A methionine, with its long and flexible nonpolar side chain, sits on a helix of a resolvase from Gammaproteobacteria. That helix and the loops near it form the site considered here, and the binder is a nanobody (VHH) of 115 residues.

Target sequence: MLSAGLASARARGRNGGRPYKMTPVKLRLAMASMGQSETKVSTLCQELGITRQTLYRHISPVGQLRADGIKLLNRG

Starting nanobody: QLQLVESGGGLVQAGGSMRLSCAASRNVANIVVGWHRQAPGKQRELVAKIFLDVINYADSVKGRFTISRDNTKNTVYLQMNSLKVEDTAVYYCAASDGYGGWAYWGQGTQVTVSS

Predicted complex (target, then binder):
Amino acid sequence: MLSAGLASARARGRNGGRPYKMTPVKLRLAMASMGQSETKVSTLCQELGITRQTLYRHISPVGQLRADGIKLLNRG
Amino acid sequence: QLQLVESGGGLVQAGGSMRLSCAASRNVANIVVGWHRQAPGKQRELVAKIFLDVINYADSVKGRFTISRDNTKNTVYLQMNSLKVEDTAVYYCAASDGYGGWAYWGQGTQVTVSS
């Protein structure tokens, strides 16, 4: 019982805790992709493991950082 | 409001090089600036963009074109090397208004690559 729960927690935590959290690495990848005519935002979000809402909170459709995005990159 | 003025276009032989300049009326270090082009009969396409230290290129120009920015001159450049006839187009500089689109556009500069 306890062993199974611990193994599940470790598996889910392998990506730094919460799924769908924006990270500096993910944001820089989004900056490189946003604004390209061939970019499908839904696919980008799926590949990065973030929601569309989370993405747009940090970056505009043409790749302009918004306040949350600037704050995230300045922290590290 | 932001004014953008392109310069540096002209006629060049295939295999040649050319540098385009986009002079901005104010500092553009913290907004997205991109070079677009429109060939006759085709839709306008993004060629390269720069925002902070992040740069992106269209696949068709990777390895041949380089975008750069000189913040002391409020100028963005497009260095075009190994030019091909299919690079012939009107090249436009554009910048974001910070809300989500390409809000500011220059007048365009013609680049013609002859074989």
């Amino acid at each position: 019982m306890l062993s199974a729960g611990l193994a599940s927690a470790r598996a889910r935590g392998r990506n730094g805790g919460r799924p769908y959290k924006m990270t500096p690495v993910k944001l820089r990848l989004a900056m490189a992709s946003m604004g390209q005519s061939e970019t499908k935002v839904s696919t980008l979000c799926q590949e990065l493991g973030i929601t569309r809402q989370t993405l747009y909170r940090h970056i505009s459709p043409v790749g302009q950082l918004r306040a949350d995005g600037i704050k995230l990159l300045n922290r590290g | 409001q932001l004014q953008l003025v392109e310069s540096g276009g002209g006629l060049v032989q295939a295999g040649g090089s050319m540098r385009l300049s986009c002079a901005a009326s104010r500092n553009v270090a913290n907004i997205v600036v991109g070079w677009h082009r429109q060939a006759p009969g085709k839709q306008r396409e993004l060629v390269a963009k720069i925002f902070l230290d992040v740069i992106n290129y269209a696949d068709s120009v990777k390895g041949r074109f380089t975008i750069s920015r000189d913040n002391t001159k409020n100028t963005v450049y497009l260095q075009m090397n190994s030019l091909k006839v299919e690079d012939t187009a009107v090249y436009y500089c554009a910048a974001s208004d910070g809300y989500g689109g390409w809000a500011y556009w220059g007048q365009g500069t013609q680049v013609t690559v002859s074989s």

All structures and outcomes below are computed, and none has been confirmed by experiment. Each candidate makes one mutation in the parent sequence, meaning the best design up to that point. Residues are numbered sequentially along each chain, without an antibody numbering scheme.

## Candidate 1: V54T

V54T, in the nanobody's CDR2 loop, is predicted to be harmful. Threonine keeps the branched shape of valine but trades a methyl group for a hydroxyl. Neither the starting design nor this candidate can be placed reliably on the target, so contacts cannot explain the loss. Val54 stays.

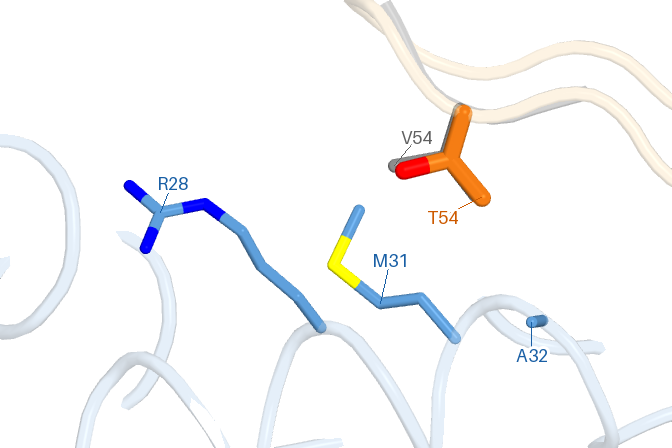
V54T, with the old side chain in gray, the new one in orange, and target residues Arg28, Met31 and Ala32 in blue. The close-ups each come from a single predicted structure, whose polar contacts are dashed; some don't hold up in repeat predictions, and the text doesn't count them.

## Candidate 2: K49F

Predicted affinity decreases with K49F, also in CDR2. A flexible, positively charged side chain gives way to a rigid ring that cannot donate hydrogen bonds. The binding geometry is uncertain both before and after, which leaves the cause open, and Lys49 is retained.

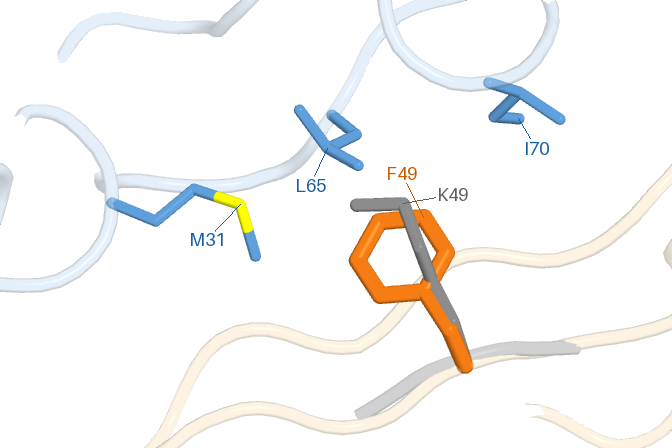
K49F near target Met31, Leu65 and Ile70, with the old binder laid onto the new pose.

## Candidate 3: N56S

With N56S in CDR2, predicted affinity is much higher. The nanobody, which had no dependable placement with Asn56, now settles into a defined one. Its Ser56 rests against target Ala32 and hydrogen bonds both to that residue's backbone and to target Gln36.

Serine is shorter than asparagine, so it plausibly lets CDR2 approach the helix closely while still offering a polar group. This candidate becomes the parent sequence.

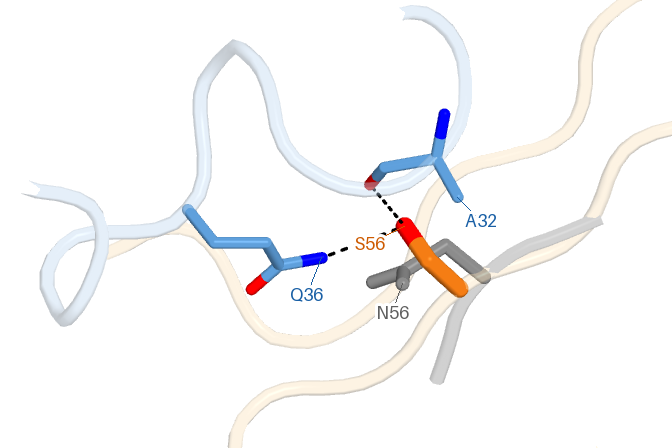
N56S beside target Ala32 and Gln36.

## Candidate 4: Y99D

The CDR3 mutation Y99D is predicted to be harmless, though no better. The backbone hydrogen bond from position 99 to target Arg66 survives, and the aspartate adds packing and a salt bridge with that arginine. Charged groups must shed water to pair, a cost that may cancel the attraction here. The parent sequence keeps Tyr99.

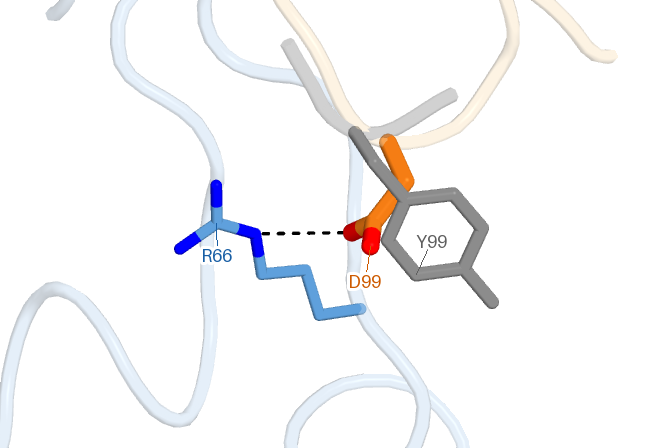
Y99D and target Arg66.

## Candidate 5: V32H

V32H, in CDR1, is expected to hurt severely. The binder's Val32 nestles against target Val62, Gly63 and Gln64, and its backbone hydrogen bonds to Gln64. With histidine, the complex no longer has a reliable arrangement. A larger, more polar ring probably cannot fit so close to the target loop, and the mutation is dropped.

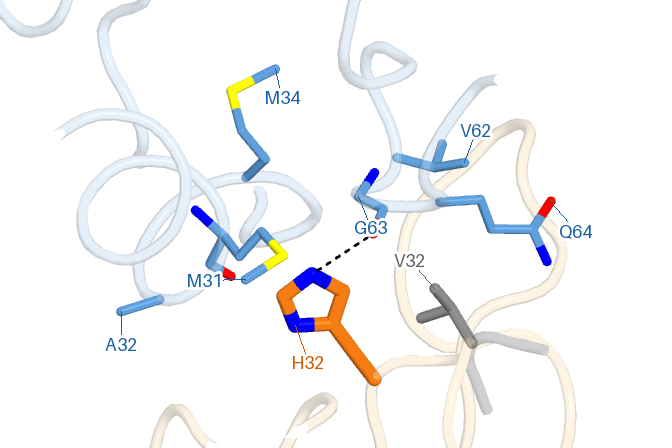
V32H among target Met31, Ala32, Met34, Val62, Gly63 and Gln64.

## Candidate 6: Y57T

Y57T leaves predicted affinity about where it was. In CDR2, Tyr57 only grazes target Gln36, and threonine is similarly marginal against Gln36 and Glu38. The aromatic ring appears to contribute little, but removing it gains nothing, so the parent sequence stands.

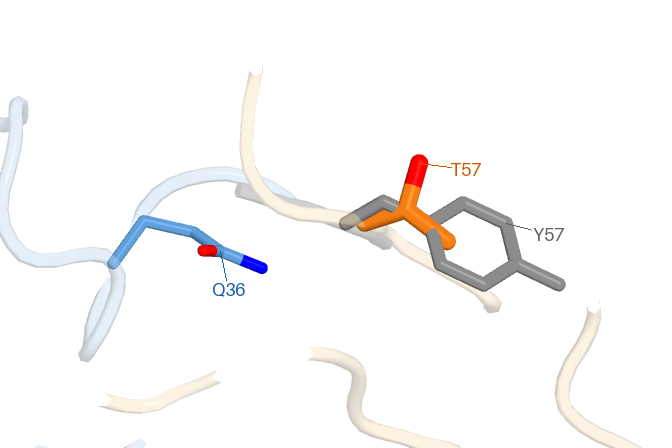
Y57T near target Gln36.

## Candidate 7: N30L

Predicted affinity decreases sharply with N30L in CDR1. Asparagine and leucine both make a backbone hydrogen bond to target Gln64, so the contacts do not account for the result. Asparagine readily adopts turn conformations that leucine disfavors, and it may help to shape this loop. Asn30 is kept.

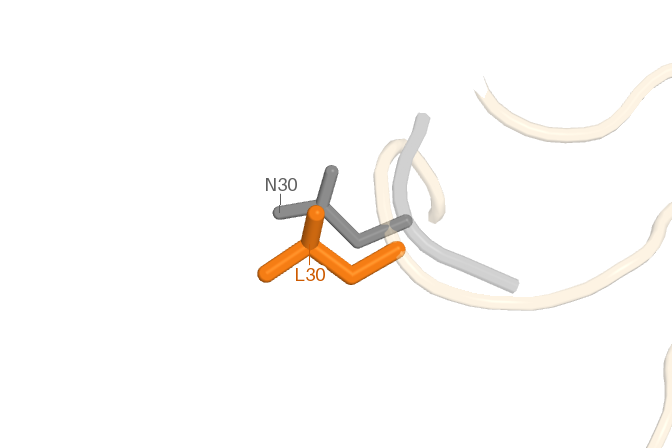
N30L, with no target residue close enough to be drawn.

## Candidate 8: V32R

V32R is predicted to be very harmful. Valine's close fit against target Val62, Gly63 and Gln64 gives way to an uncertain placement of the whole nanobody. Arginine and histidine differ in shape, but both are larger and more polar than valine, which suggests that this spot needs a compact nonpolar group. Val32 remains.

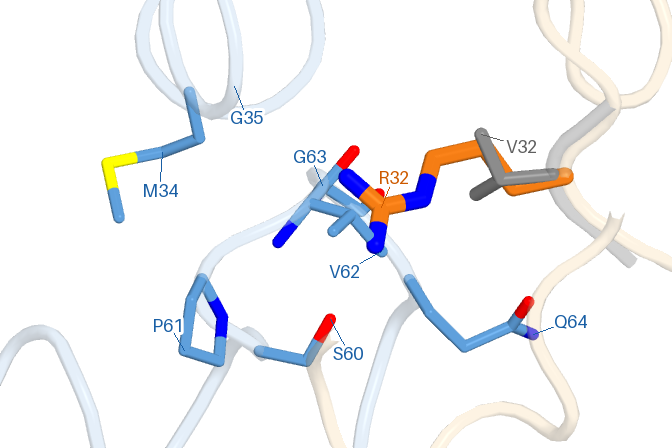
V32R laid onto the earlier design's pose, with target Met34, Gly35 and Ser60 through Gln64.

## Candidate 9: W102M

Predicted affinity is far lower for W102M, in CDR3. The binder's Trp102 lies against target Val62, whereas the methionine candidate cannot be positioned with confidence. Methionine is also hydrophobic, so the likely missing feature is the broad, rigid face of the indole ring. Tryptophan is retained.

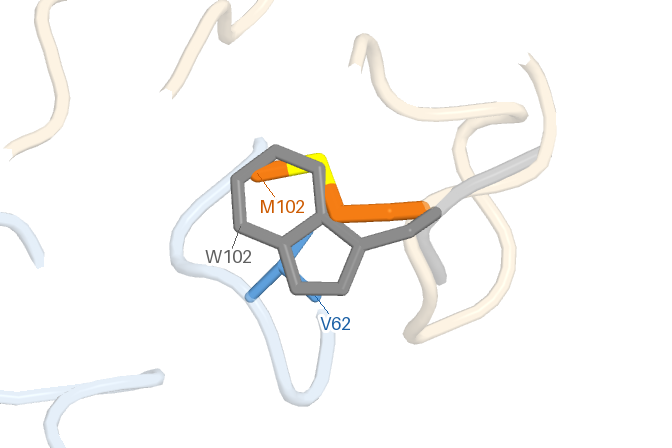
W102M laid onto the earlier design's pose, beside target Val62.

## Candidate 10: I31Y

I31Y, in CDR1, is expected to hurt and is not carried forward. Either side chain merely brushes target Gln64, but backbone hydrogen bonds disappear elsewhere, from binder Val32 to target Gln64 and from binder Tyr99 to target Arg66. The bulkier ring may shift the CDR1 and CDR3 backbones, so that a residue with little direct contact matters through its neighbors.

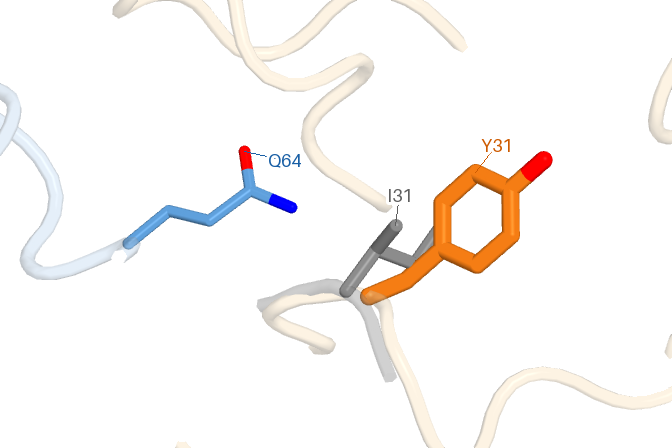
I31Y near target Gln64.

## Candidate 11: F51Y

Predicted affinity increases with F51Y in CDR2. Phe51 already sits against target Met31, Gln64 and Leu65. Tyrosine preserves that packing, extends it to Gly63, and adds hydrogen bonds to Gln64 and the backbone of Leu65. Nearby, the binder's Lys49 comes into contact with target Ala32.

The added hydroxyl seems to reach polar partners in the target loop without sacrificing the ring's fit against the methionine. The parent sequence now carries N56S+F51Y.

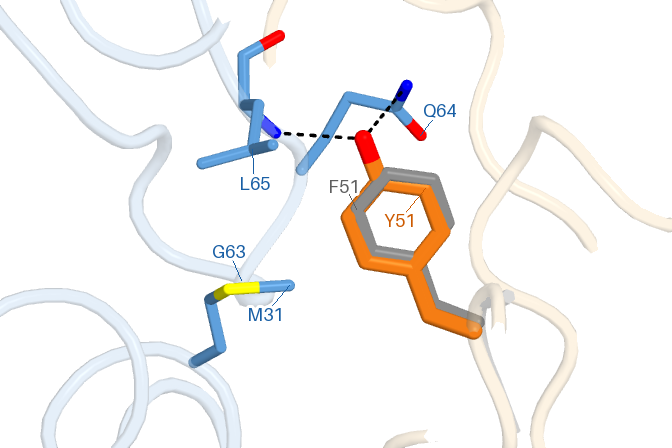
F51Y with target Met31, Gly63, Gln64 and Leu65.

## Candidate 12: Y57E

Y57E is predicted to be neutral. Tyrosine makes only glancing contact with target Gln36, as glutamate does with Gln36 and Glu38. An acid near Glu38 could be repelled, but this one presumably has room to stay in water. The mutation is not adopted.

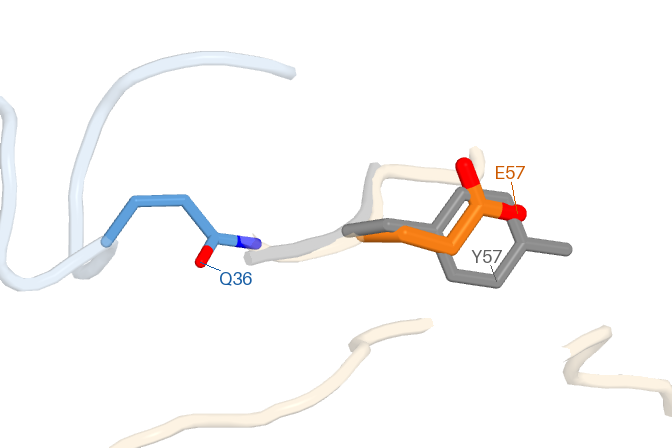
Y57E near target Gln36.

## Candidate 13: S56D

Predicted affinity is lower with S56D. Aspartate still touches target Ala32 and hydrogen bonds to Gln36, but it loses serine's bond to the Ala32 backbone. Although binder Lys49 gains a bond to that backbone, the main chain of binder Ala58 lets go of target Gln36, and that of Asp59 lets go of Glu38.

Aspartate lacks a hydroxyl donor and, like the original asparagine, is larger than serine, so it may displace this stretch of the nanobody. Ser56 stays.

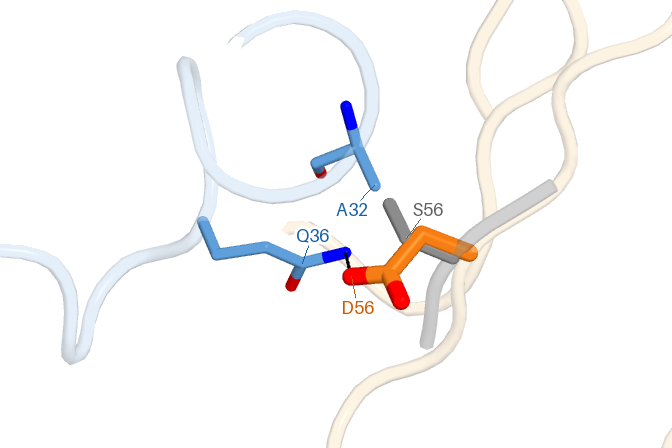
S56D beside target Ala32 and Gln36.

## Candidate 14: D53I

The CDR2 mutation D53I is predicted to be harmful. Asp53 forms a salt bridge with Arg28 on the target helix, while isoleucine finds no consistent partner. Loss of the charge pair is the simplest explanation, and the aspartate is kept.

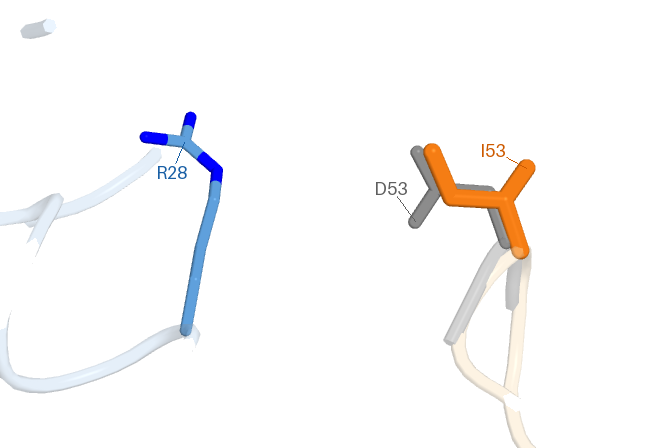
D53I and target Arg28.

## Candidate 15: A58K

A58K, at the end of CDR2, is expected neither to help nor to hurt. The backbone hydrogen bond to target Gln36 persists, and lysine adds a salt bridge with Glu38. As with Y99D, a new charge pair brings no net benefit, perhaps because restraining and dehydrating a long side chain offsets it. Ala58 remains.

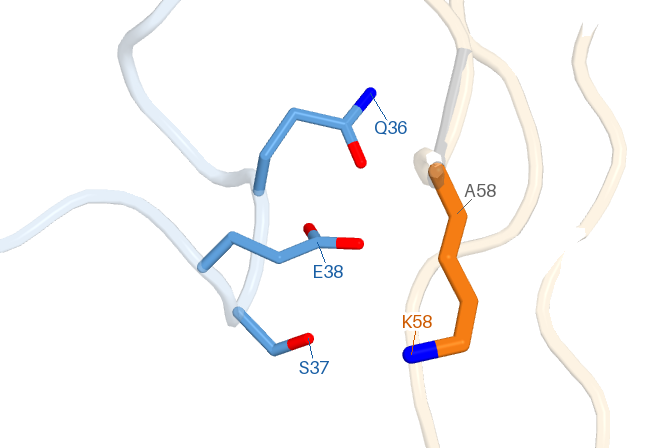
A58K with target Gln36, Ser37 and Glu38.

## Candidate 16: Y57N

Predicted affinity is essentially unchanged by Y57N. Asparagine skims target Gln36 and Glu38, much as tyrosine skims Gln36, and its amide finds no hydrogen bond across the interface. The parent sequence is left as it is.

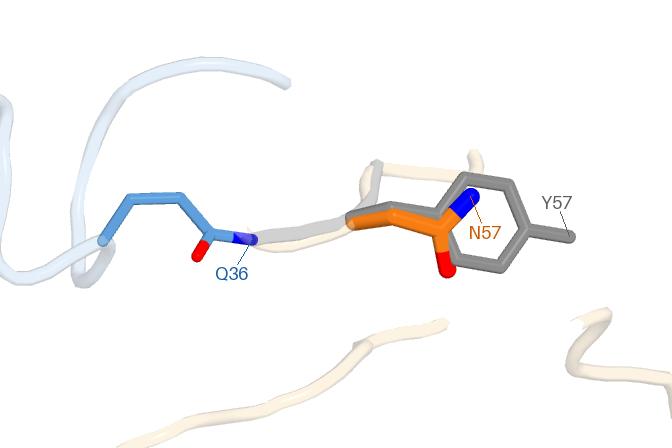
Y57N near target Gln36.

## Candidate 17: Y57H

Y57H is predicted to be harmless but offers no advantage, so Tyr57 stays. Histidine makes faint contact with target Gln36 and Glu38, and the backbone hydrogen bond from binder Ala58 to Gln36 is lost at no evident cost. Small, acidic, amide and aromatic side chains all fare alike here, as befits a position on the rim of an interface.

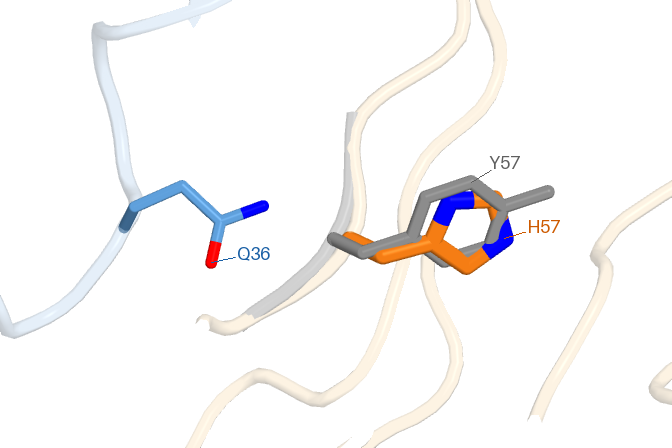
Y57H near target Gln36.

## Candidate 18: Y51R

Y51R is expected to hurt greatly. Tyr51 spans target Met31 and the loop from Gly63 to Leu65, and with arginine in its place no trustworthy complex emerges. Arginine can donate hydrogen bonds, but its flexible, charged side chain is probably a poor substitute for the ring that phenylalanine and tyrosine set against methionine and leucine. Tyr51 is retained.

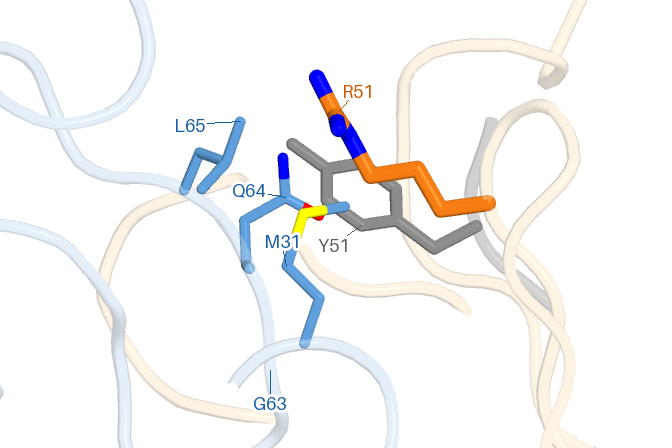
Y51R with target Met31, Gly63, Gln64 and Leu65.

## The resulting design

The best design of the series is N56S+F51Y. Its predicted affinity is far higher than that of the starting nanobody, and its interface is modelled with confidence.

Final sequence: QLQLVESGGGLVQAGGSMRLSCAASRNVANIVVGWHRQAPGKQRELVAKIYLDVISYADSVKGRFTISRDNTKNTVYLQMNSLKVEDTAVYYCAASDGYGGWAYWGQGTQVTVSS

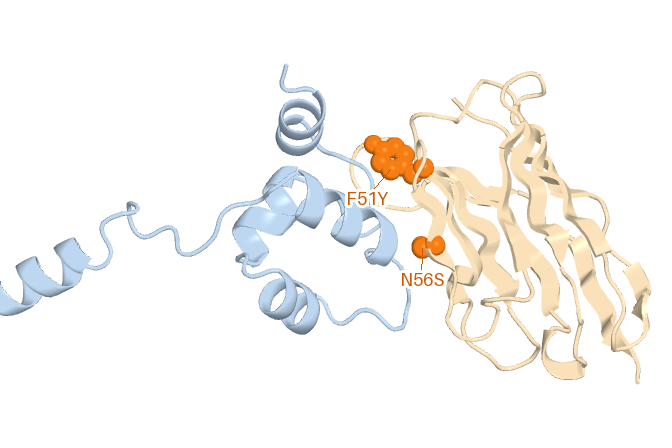
The final complex, with the target in pale blue, the binder in pale orange, and the binder's Tyr51 and Ser56 side chains as orange spheres.

## What the target favors

The predictions favor a CDR2 that fits closely against the target helix. Binder position 51 calls for an aromatic ring against target Met31, preferably tyrosine, which also hydrogen bonds to Gln64 and Leu65. Position 56 does best with a small hydroxyl side chain beside target Ala32 and Gln36, and position 53 with an acid facing Arg28. In the final model, binder Val54 covers target Met31 and Ala32, while binder Lys49 hydrogen bonds to the backbones of Met31, Met34 and Val62. These roles may explain why a more polar residue at 54 and a nonpolar ring at 49 fare poorly, although both were tried only in the starting design.

Along the target loop from Val62 to Arg66, the predictions favor a compact valine at binder position 32, a broad tryptophan at 102, and asparagine and isoleucine at 30 and 31, with the backbone hydrogen bonds to Gln64 and Arg66 intact. Position 57 tolerates varied side chains, and extra salt bridges from 58 or 99 bring no predicted gain. The changes to avoid are large polar residues at 32, leucine at 30, extra bulk at 31 or 56, removal of the acid at 53, and loss of the aromatic ring at 51 or 102.